Designing a minibinder against a bacterial diphthamide synthase domain-containing protein

Target sequence: MVKSNNPQNRKEVIVSWSGGKDSCLAGYKAMGKGCQIGFLLNLISKENQRCCFHGIQKELINLQADLIGVPLFQKEVSINMELYEKEFKEAVLYLKTKGAKGMVFGDIYLTEHKNWVRRVCRDLKIKMIEPLWQIPPEKIIEEFISLGFKAVVVSAKADLFDKDFIGREVDQPLLEELKKRNICPCGENGEFHTFVIGGPIFKKGEIEITKSRVILKEGFWPHWFLDIQDYRSIPWNK

Starting binder: MEKYEKQKKRKFKRIAKVLGIKDKKEIEDLIVLLSSSGIDSGSLIIIAEQYKDHLKEKYGENWEEIVMEKLKKLNL

A model of the two together, with the target as the first chain:
Amino acid sequence: MVKSNNPQNRKEVIVSWSGGKDSCLAGYKAMGKGCQIGFLLNLISKENQRCCFHGIQKELINLQADLIGVPLFQKEVSINMELYEKEFKEAVLYLKTKGAKGMVFGDIYLTEHKNWVRRVCRDLKIKMIEPLWQIPPEKIIEEFISLGFKAVVVSAKADLFDKDFIGREVDQPLLEELKKRNICPCGENGEFHTFVIGGPIFKKGEIEITKSRVILKEGFWPHWFLDIQDYRSIPWNK
Amino acid sequence: MEKYEKQKKRKFKRIAKVLGIKDKKEIEDLIVLLSSSGIDSGSLIIIAEQYKDHLKEKYGENWEEIVMEKLKKLNL
Repeated sequence: MVKSNNPQNRKEVIVSWSGGKDSCLAGYKAMGKGCQIGFLLNLISKENQRCCFHGIQKELINLQADLIGVPLFQKEVSINMELYEKEFKEAVLYLKTKGAKGMVFGDIYLTEHKNWVRRVCRDLKIKMIEPLWQIPPEKIIEEFISLGFKAVVVSAKADLFDKDFIGREVDQPLLEELKKRNICPCGENGEFHTFVIGGPIFKKGEIEITKSRVILKEGFWPHWFLDIQDYRSIPWNK
Repeated sequence: MEKYEKQKKRKFKRIAKVLGIKDKKEIEDLIVLLSSSGIDSGSLIIIAEQYKDHLKEKYGENWEEIVMEKLKKLNL
């Protein structure tokens, strides 16, 4: 009944946002299916806020969203299932009042998470959009690269990777190395994480990391991290 | 694809075993929570504290040290 092909009536969506390759590609693919990215929702742990929000990393995600040209909404959530779901629902309900009609997730193959997402989206009466679901991980990375996305490795398990893996761009040689070692090309088992610094959804420019170092964090399981110390935007005119 | 999902689920099941979580619904909740927040020492410590009465029953008065050692040995 409602006009669906009017540009002003295009479905505005929330993208569940980590700043990494999966959430970025999921947003891009949703746009290809006629969605308009209206909001990025980044969930932040209340308990781990200090560990996840070093000053430079917080501002870097804000710069990323600004260069993409989409409002970023950051919501603090608890590491407690009852509270987590309530707090997640609060954020999505707020964005529905701002016009959101659907929500995009970067799920690839973890059935329990997708089932949870399906139920919560049904409860909230918002459309669930899962553009990456069950696409083979190597195809996900091949598409990411071919589309011109730029991403860097910002963390990796130290028992699987040496420190030279940190700071590498996600490119074909990295994909081939991961395949050869029988490691998930998308790092979905926590083997490594990425940060997207450029690509086709970046309307205003891209990010250049100008000073960084590789550090080792021990915790229970040692991980290498890219300690990003300085960066700048590289704007372009389109 | 089935290989990668199976590997990931095994990781969560090993964590659940250390925490003494046997209920299927609670394991599913743990999977959602950890996949959303990340698996790190801080998150696992916070979750373990939420189960401390059960963990004391399972491991005794030294439960905290035992749980931390067992989690570290998972090498995740």

All structures and outcomes here are computed predictions, and none has been tested experimentally.

1. What do K8T, I31M and S36I do to the starting binder, the first parent? They are predicted to be neutral, so the parent stays. In helix 1, Thr8 hydrogen-bonds to target Asn189 but lacks lysine's salt bridge to target Glu188. In helix 2, Met31 loses target Leu110, and Ile36 trades a hydrogen bond to target Tyr84 for packing against Tyr84 and His113. These changes may offset one another.

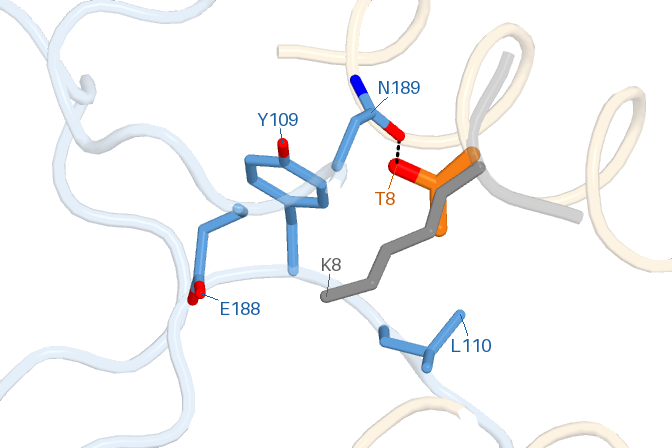
K8T beside Tyr109, Leu110, Glu188 and Asn189, with the old side chain gray, the new one orange and target residues blue. Each close-up shows one of several predicted models, with close polar atoms joined by dashes; the discussion ignores those that don't recur across predictions.

2. How does the binder respond to E28K, L74I and L76K? Computed binding hardly moves, and the parent is kept. Position 28 in helix 2 only grazes target Glu112 with either charge. At the binder's tail, Ile74 settles against target Trp221, while Lys76 loses that ring and a backbone hydrogen bond to target Lys157. One nonpolar contact may stand in for the other.

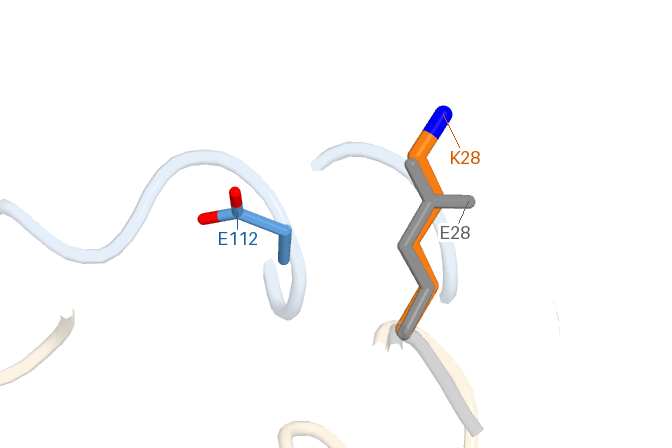
E28K beside target Glu112.

3. What follows from L33Q with L76F? The variant is predicted to bind more weakly and is dropped. Leu33 in helix 2 lies against target Ile79, Asn80, Met81 and Tyr84, whereas polar Gln33 keeps only Met81. Phe76 preserves leucine's contacts, so poorer coverage of this largely nonpolar patch is the likelier cause.

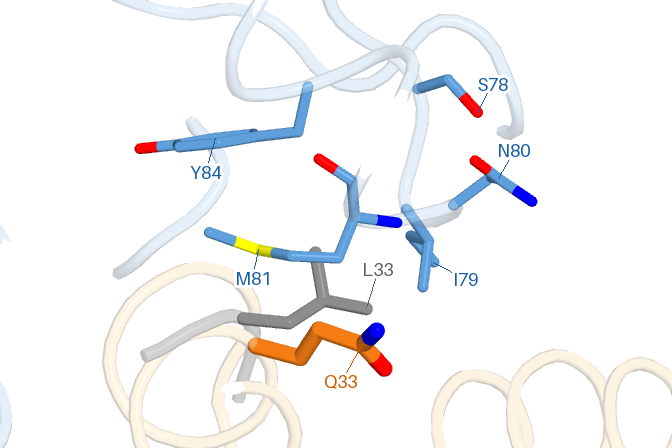
L33Q with target Ile79, Asn80, Met81 and Tyr84.

4. And if L76F is paired with Q50V? A large predicted loss follows, leaving the parent in place. Gln50 in helix 3 hydrogen-bonds to the backbone of target Ile79 and rests on Asn80. Short, nonpolar valine scarcely reaches either. Phe76 again keeps its contacts, which points toward position 50, although neither mutation is tested alone.

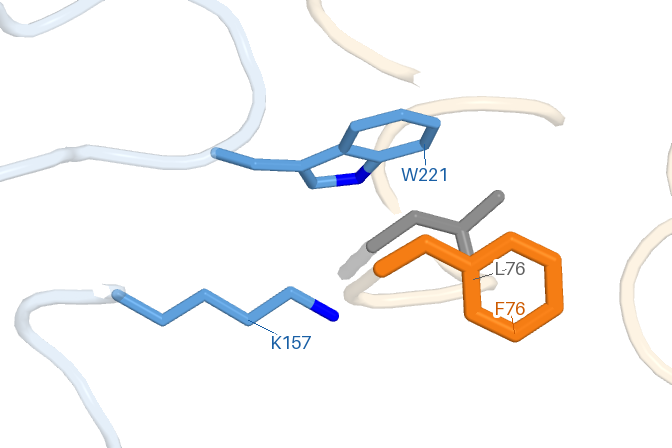
L76F with target Lys157 and Trp221.

5. How do M1K, I31Y and S41M fare? Computed binding goes down, and they are discarded. The binder's Met1 lies across target Tyr109 and the loop from Gln134 to Pro137, while charged Lys1 only brushes Pro137. Tyr31 keeps isoleucine's partners. Met41 in helix 3 reaches target Trp221 but cannot make serine's hydrogen bond to the Phe220 backbone. Either loss could matter.

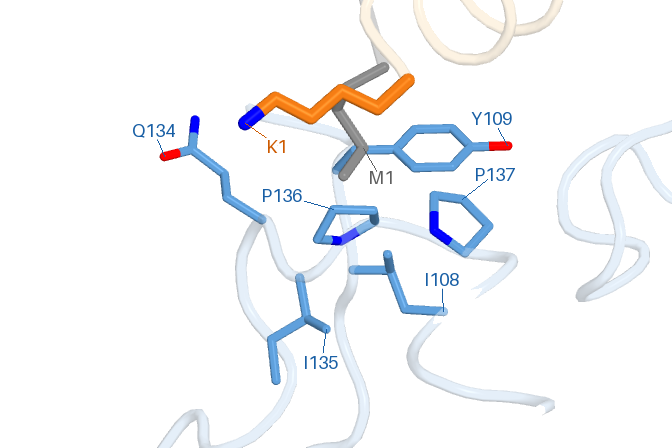
M1K with target Tyr109 and the stretch from Gln134 to Pro137.

6. What is the effect of Y4F, E5Q and L71G? The set is predicted to be strongly deleterious and is rejected. In helix 1, Phe4 still packs on target Tyr109 and Pro185, and Gln5 still hydrogen-bonds to target Thr111 while removing a negative charge near Glu112. Gly71 gives up leucine's packing on target Phe220 and may also loosen helix 4, making it the main suspect.

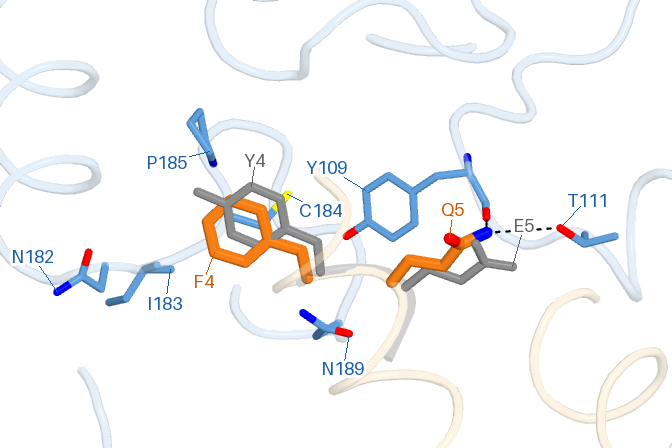
Y4F and E5Q with target Tyr109, Thr111 and the stretch from Asn182 to Pro185.

7. What happens with K8S and S37F? This variant is predicted to bind more tightly and becomes the parent. Ser37 in helix 2 has no lasting target contact, but Phe37 packs among target Ser45, Cys52, Val77, Ser78, Ile79 and Tyr84, and its backbone hydrogen-bonds to Phe53. Ser8 gives up the salt bridge to target Glu188 and bonds to Asn189, much as Thr8 did. Burying the ring plausibly helps, though the two mutations are not separated.

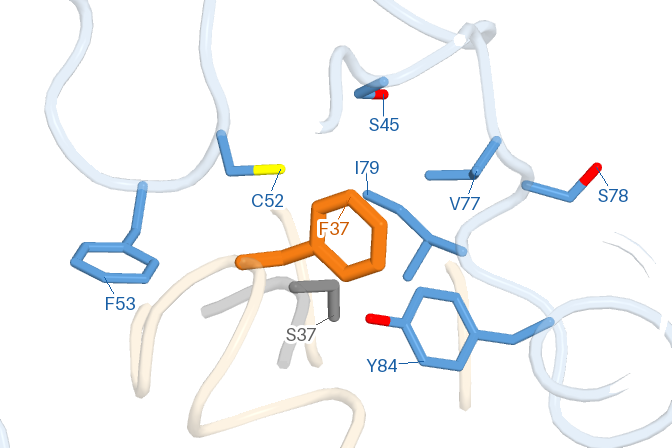
S37F with target Ser45, Cys52, Phe53, Val77, Ile79 and Tyr84.

8. Where do L44P, Y51G and M68Q lead? The result is inferior by the score, so the parent stands. Pro44 keeps target Trp221 but loses Phe220, and Gly51 loses tyrosine's contact with target Met81. Gln68 in helix 4 still meets Phe220. Besides shedding packing, proline and glycine probably destabilize helix 3, where both sit.

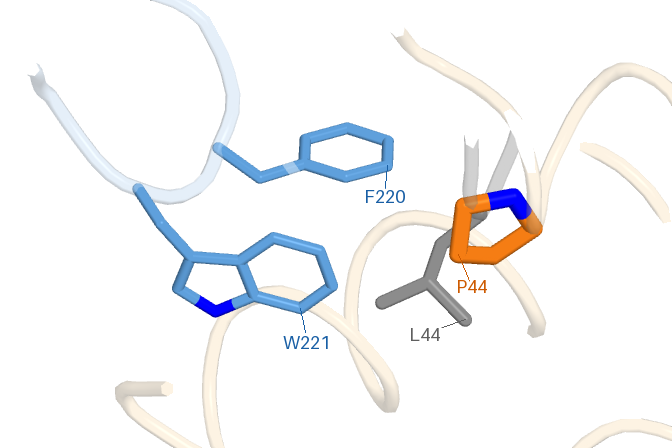
L44P with target Phe220 and Trp221.

9. What comes of Q7R, K11F and S43T? They bring a predicted gain, and all three pass into the new parent. In helix 1, Arg7 reaches the backbone of target Asn182 with a hydrogen bond, where glutamine made only glancing contact. Phe11 exchanges lysine's hydrogen bond to the target Asn189 backbone for packing on Trp221, a natural partner for an aromatic ring. Thr43, like serine, hardly meets target Ile79, so the helix 1 mutations seem the likelier contributors.

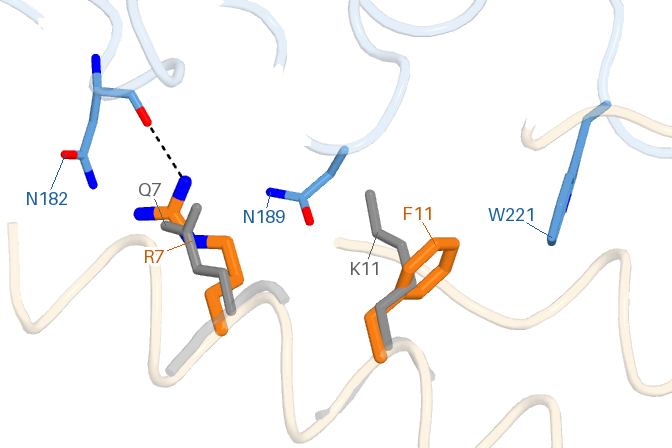
K11F and Q7R with target Asn182, Asn189 and Trp221.

10. How does V32F combine with the reversion F37S? The pair is predicted to be neutral and is not adopted. Ser37 retains only target Ile79 from the ring's pocket. Meanwhile Phe32, also in helix 2, adds target Phe88 and Val117 to valine's contacts with Tyr84, His113 and Trp116. Aromatic packing at one site may compensate for its removal from the other.

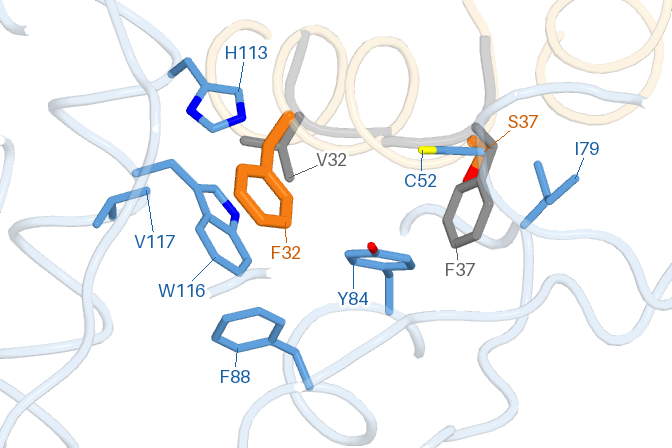
F37S and V32F with target Ile79, Tyr84, Phe88, His113, Trp116 and Val117.

11. What do F12G, E26D and L33E change? Computed binding falls, and the parent is retained. Gly12 in helix 1 loses the ring's packing on target Leu110, while Asp26 gives up only a marginal contact. Glu33 hydrogen-bonds to the backbone of target Asn80 and Met81 but leaves Ile79 and Tyr84. Those bonds may not repay the cost of placing a charge on a greasy surface.

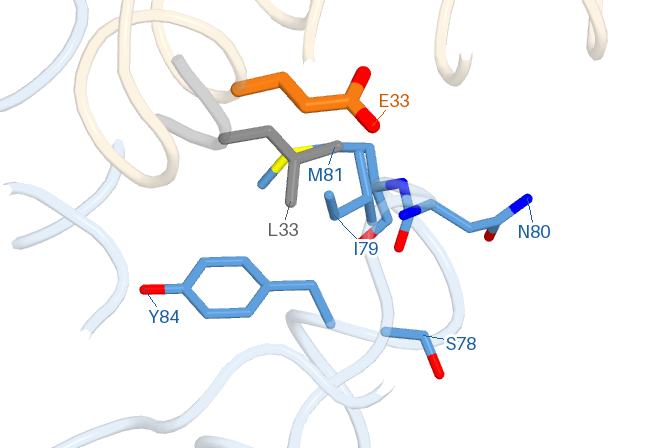
L33E with target Ile79, Asn80, Met81 and Tyr84.

12. How does the binder take F11A, L33F and F37Y? It is predicted to bind much more weakly, and none is kept. Ala11 is too short to hold target Trp221, while Phe33 keeps all of leucine's partners. Tyr37 hydrogen-bonds to the backbone of target Val77 and Ser78 but loses Leu43 and Ile44. The lost packing and crowding by the larger residues are both possible causes.

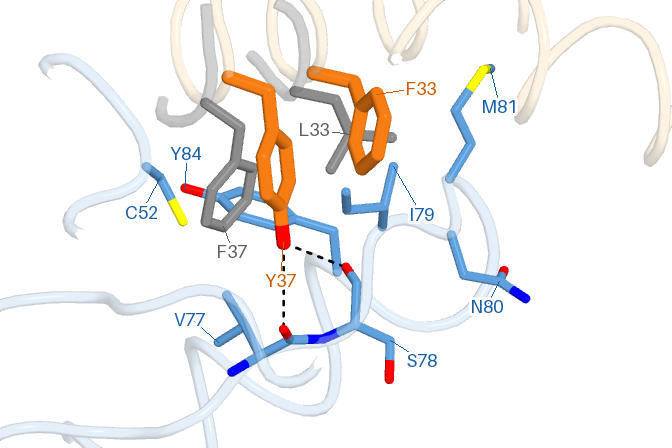
F37Y and L33F with target Val77, Ser78, Ile79, Met81 and Tyr84.

13. What results from I15W, K25D and S36Y? Computed binding drops sharply, so the parent remains. Trp15 meets target Trp221 just as isoleucine does. In helix 2, Asp25 removes the salt bridge to target Glu85. Tyr36 abandons the hydrogen bond to target Tyr84 for packing on Leu43 and Cys52 and backbone bonds to Trp17 and Leu43. The contacts do not fully explain so large a loss.

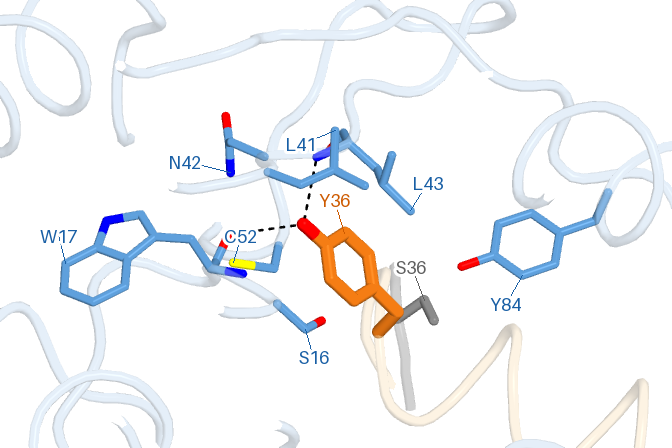
S36Y with target Trp17, Leu43, Cys52 and Tyr84.

14. What about Y4W, F37L and Q50N? The variant is level with the parent by the score and does not replace it. Trp4 adds target Asn182 to tyrosine's contacts. Leu37 covers less than phenylalanine but holds target Val77, Ile79 and Tyr84. Asn50 loses glutamine's hydrogen bonds to target Asn80 and Met81. Those bonds are thus dispensable in this combination, and lost reach alone may not explain the Q50V result.

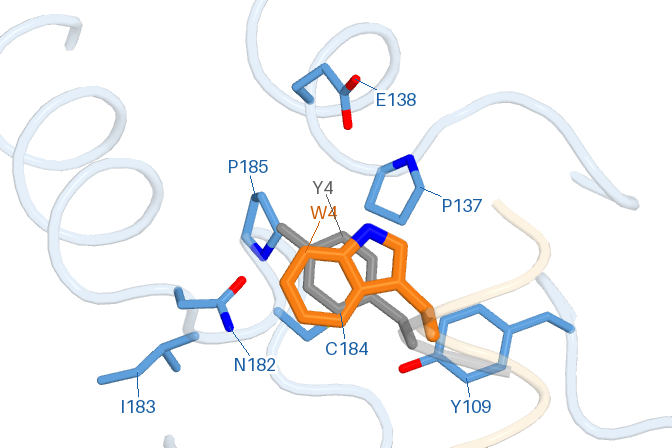
Y4W with target Tyr109, Pro137 and the stretch from Asn182 to Pro185.

15. How do D29Y and S41L affect the design? They are predicted to be highly deleterious and are set aside. Tyr29 in helix 2 replaces a like-charge approach to target Glu85 with a hydrogen bond, and packs on Trp116 instead of bonding to it. Leu41 cannot make serine's hydrogen bonds to the backbone of target Phe220 and Trp221. As with Met41, bulk in place of a small hydroxyl group may be costly.

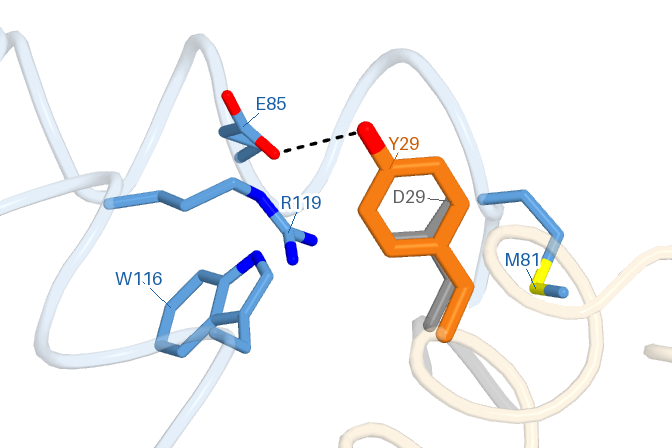
D29Y with target Met81, Glu85, Trp116 and Arg119.

16. What is the outcome of R7L with L33Y? A predicted loss leaves the parent unchanged. Leu7 cannot make arginine's hydrogen bond to target Asn182. Tyr33 keeps target Ile79, Met81 and Tyr84 but loses Asn80, as does the hydrogen bond from the binder's Gln50. The larger ring may disturb the fit against this loop.

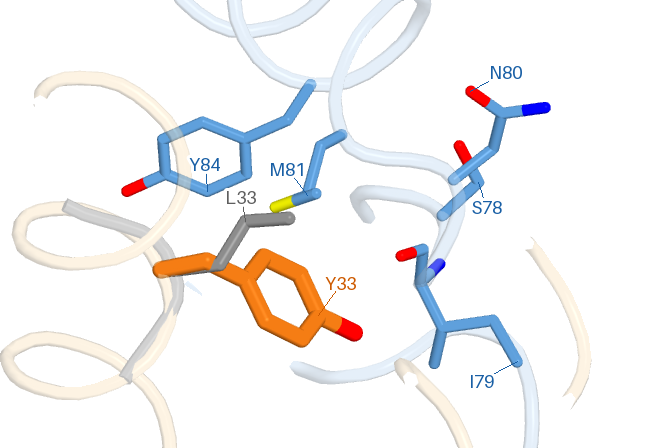
L33Y with target Ile79, Asn80, Met81 and Tyr84.

The best design is variant 9, carrying Q7R, K8S, K11F, S37F and S43T. It is predicted to bind far more tightly than the starting binder, with a confidently modelled interface.

Final binder: MEKYEKRSKRFFKRIAKVLGIKDKKEIEDLIVLLSSFGIDSGTLIIIAEQYKDHLKEKYGENWEEIVMEKLKKLNL

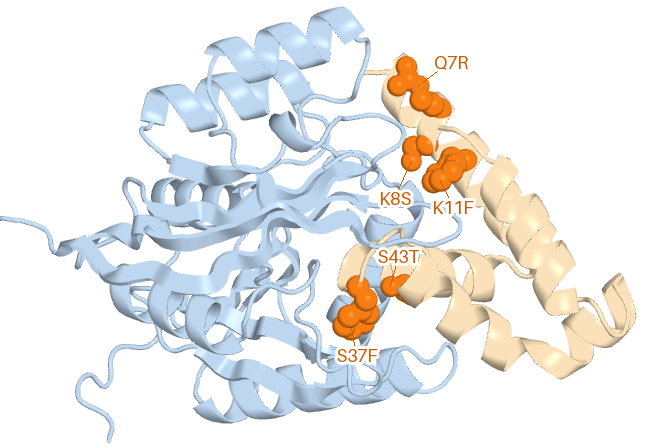
The final complex, with the target pale blue, the binder pale orange and the side chains that differ from the start as orange spheres.

What does this target want from a binder? The predictions favor nonpolar coverage of three regions, though mutations always come in groups, so each preference is an inference. Around target Ile79, Met81 and Tyr84, they favor the binder's Leu33 together with Phe37, although a smaller residue at 37 is tolerated in variants with a larger ring at 32 or 4. Target Phe220 and Trp221 are best served by the binder's Phe11, Leu44 and Leu71, while target Tyr109, Leu110 and Pro137 suit Met1, an aromatic residue at 4 and Phe12.

Among the binder's polar residues, the predictions favor Arg7 reaching target Asn182, a small hydroxyl-bearing residue at 8 beside Asn189, Lys25 opposite Glu85, and Ser41 bonded to the Phe220 and Trp221 backbone. Position 50 does better with an amide than with valine. The predictions argue against polar, charged or aromatic replacements for Leu33, bulky nonpolar residues at 41, tyrosine at 36 or 37, and glycine or proline where a helix packs against the target.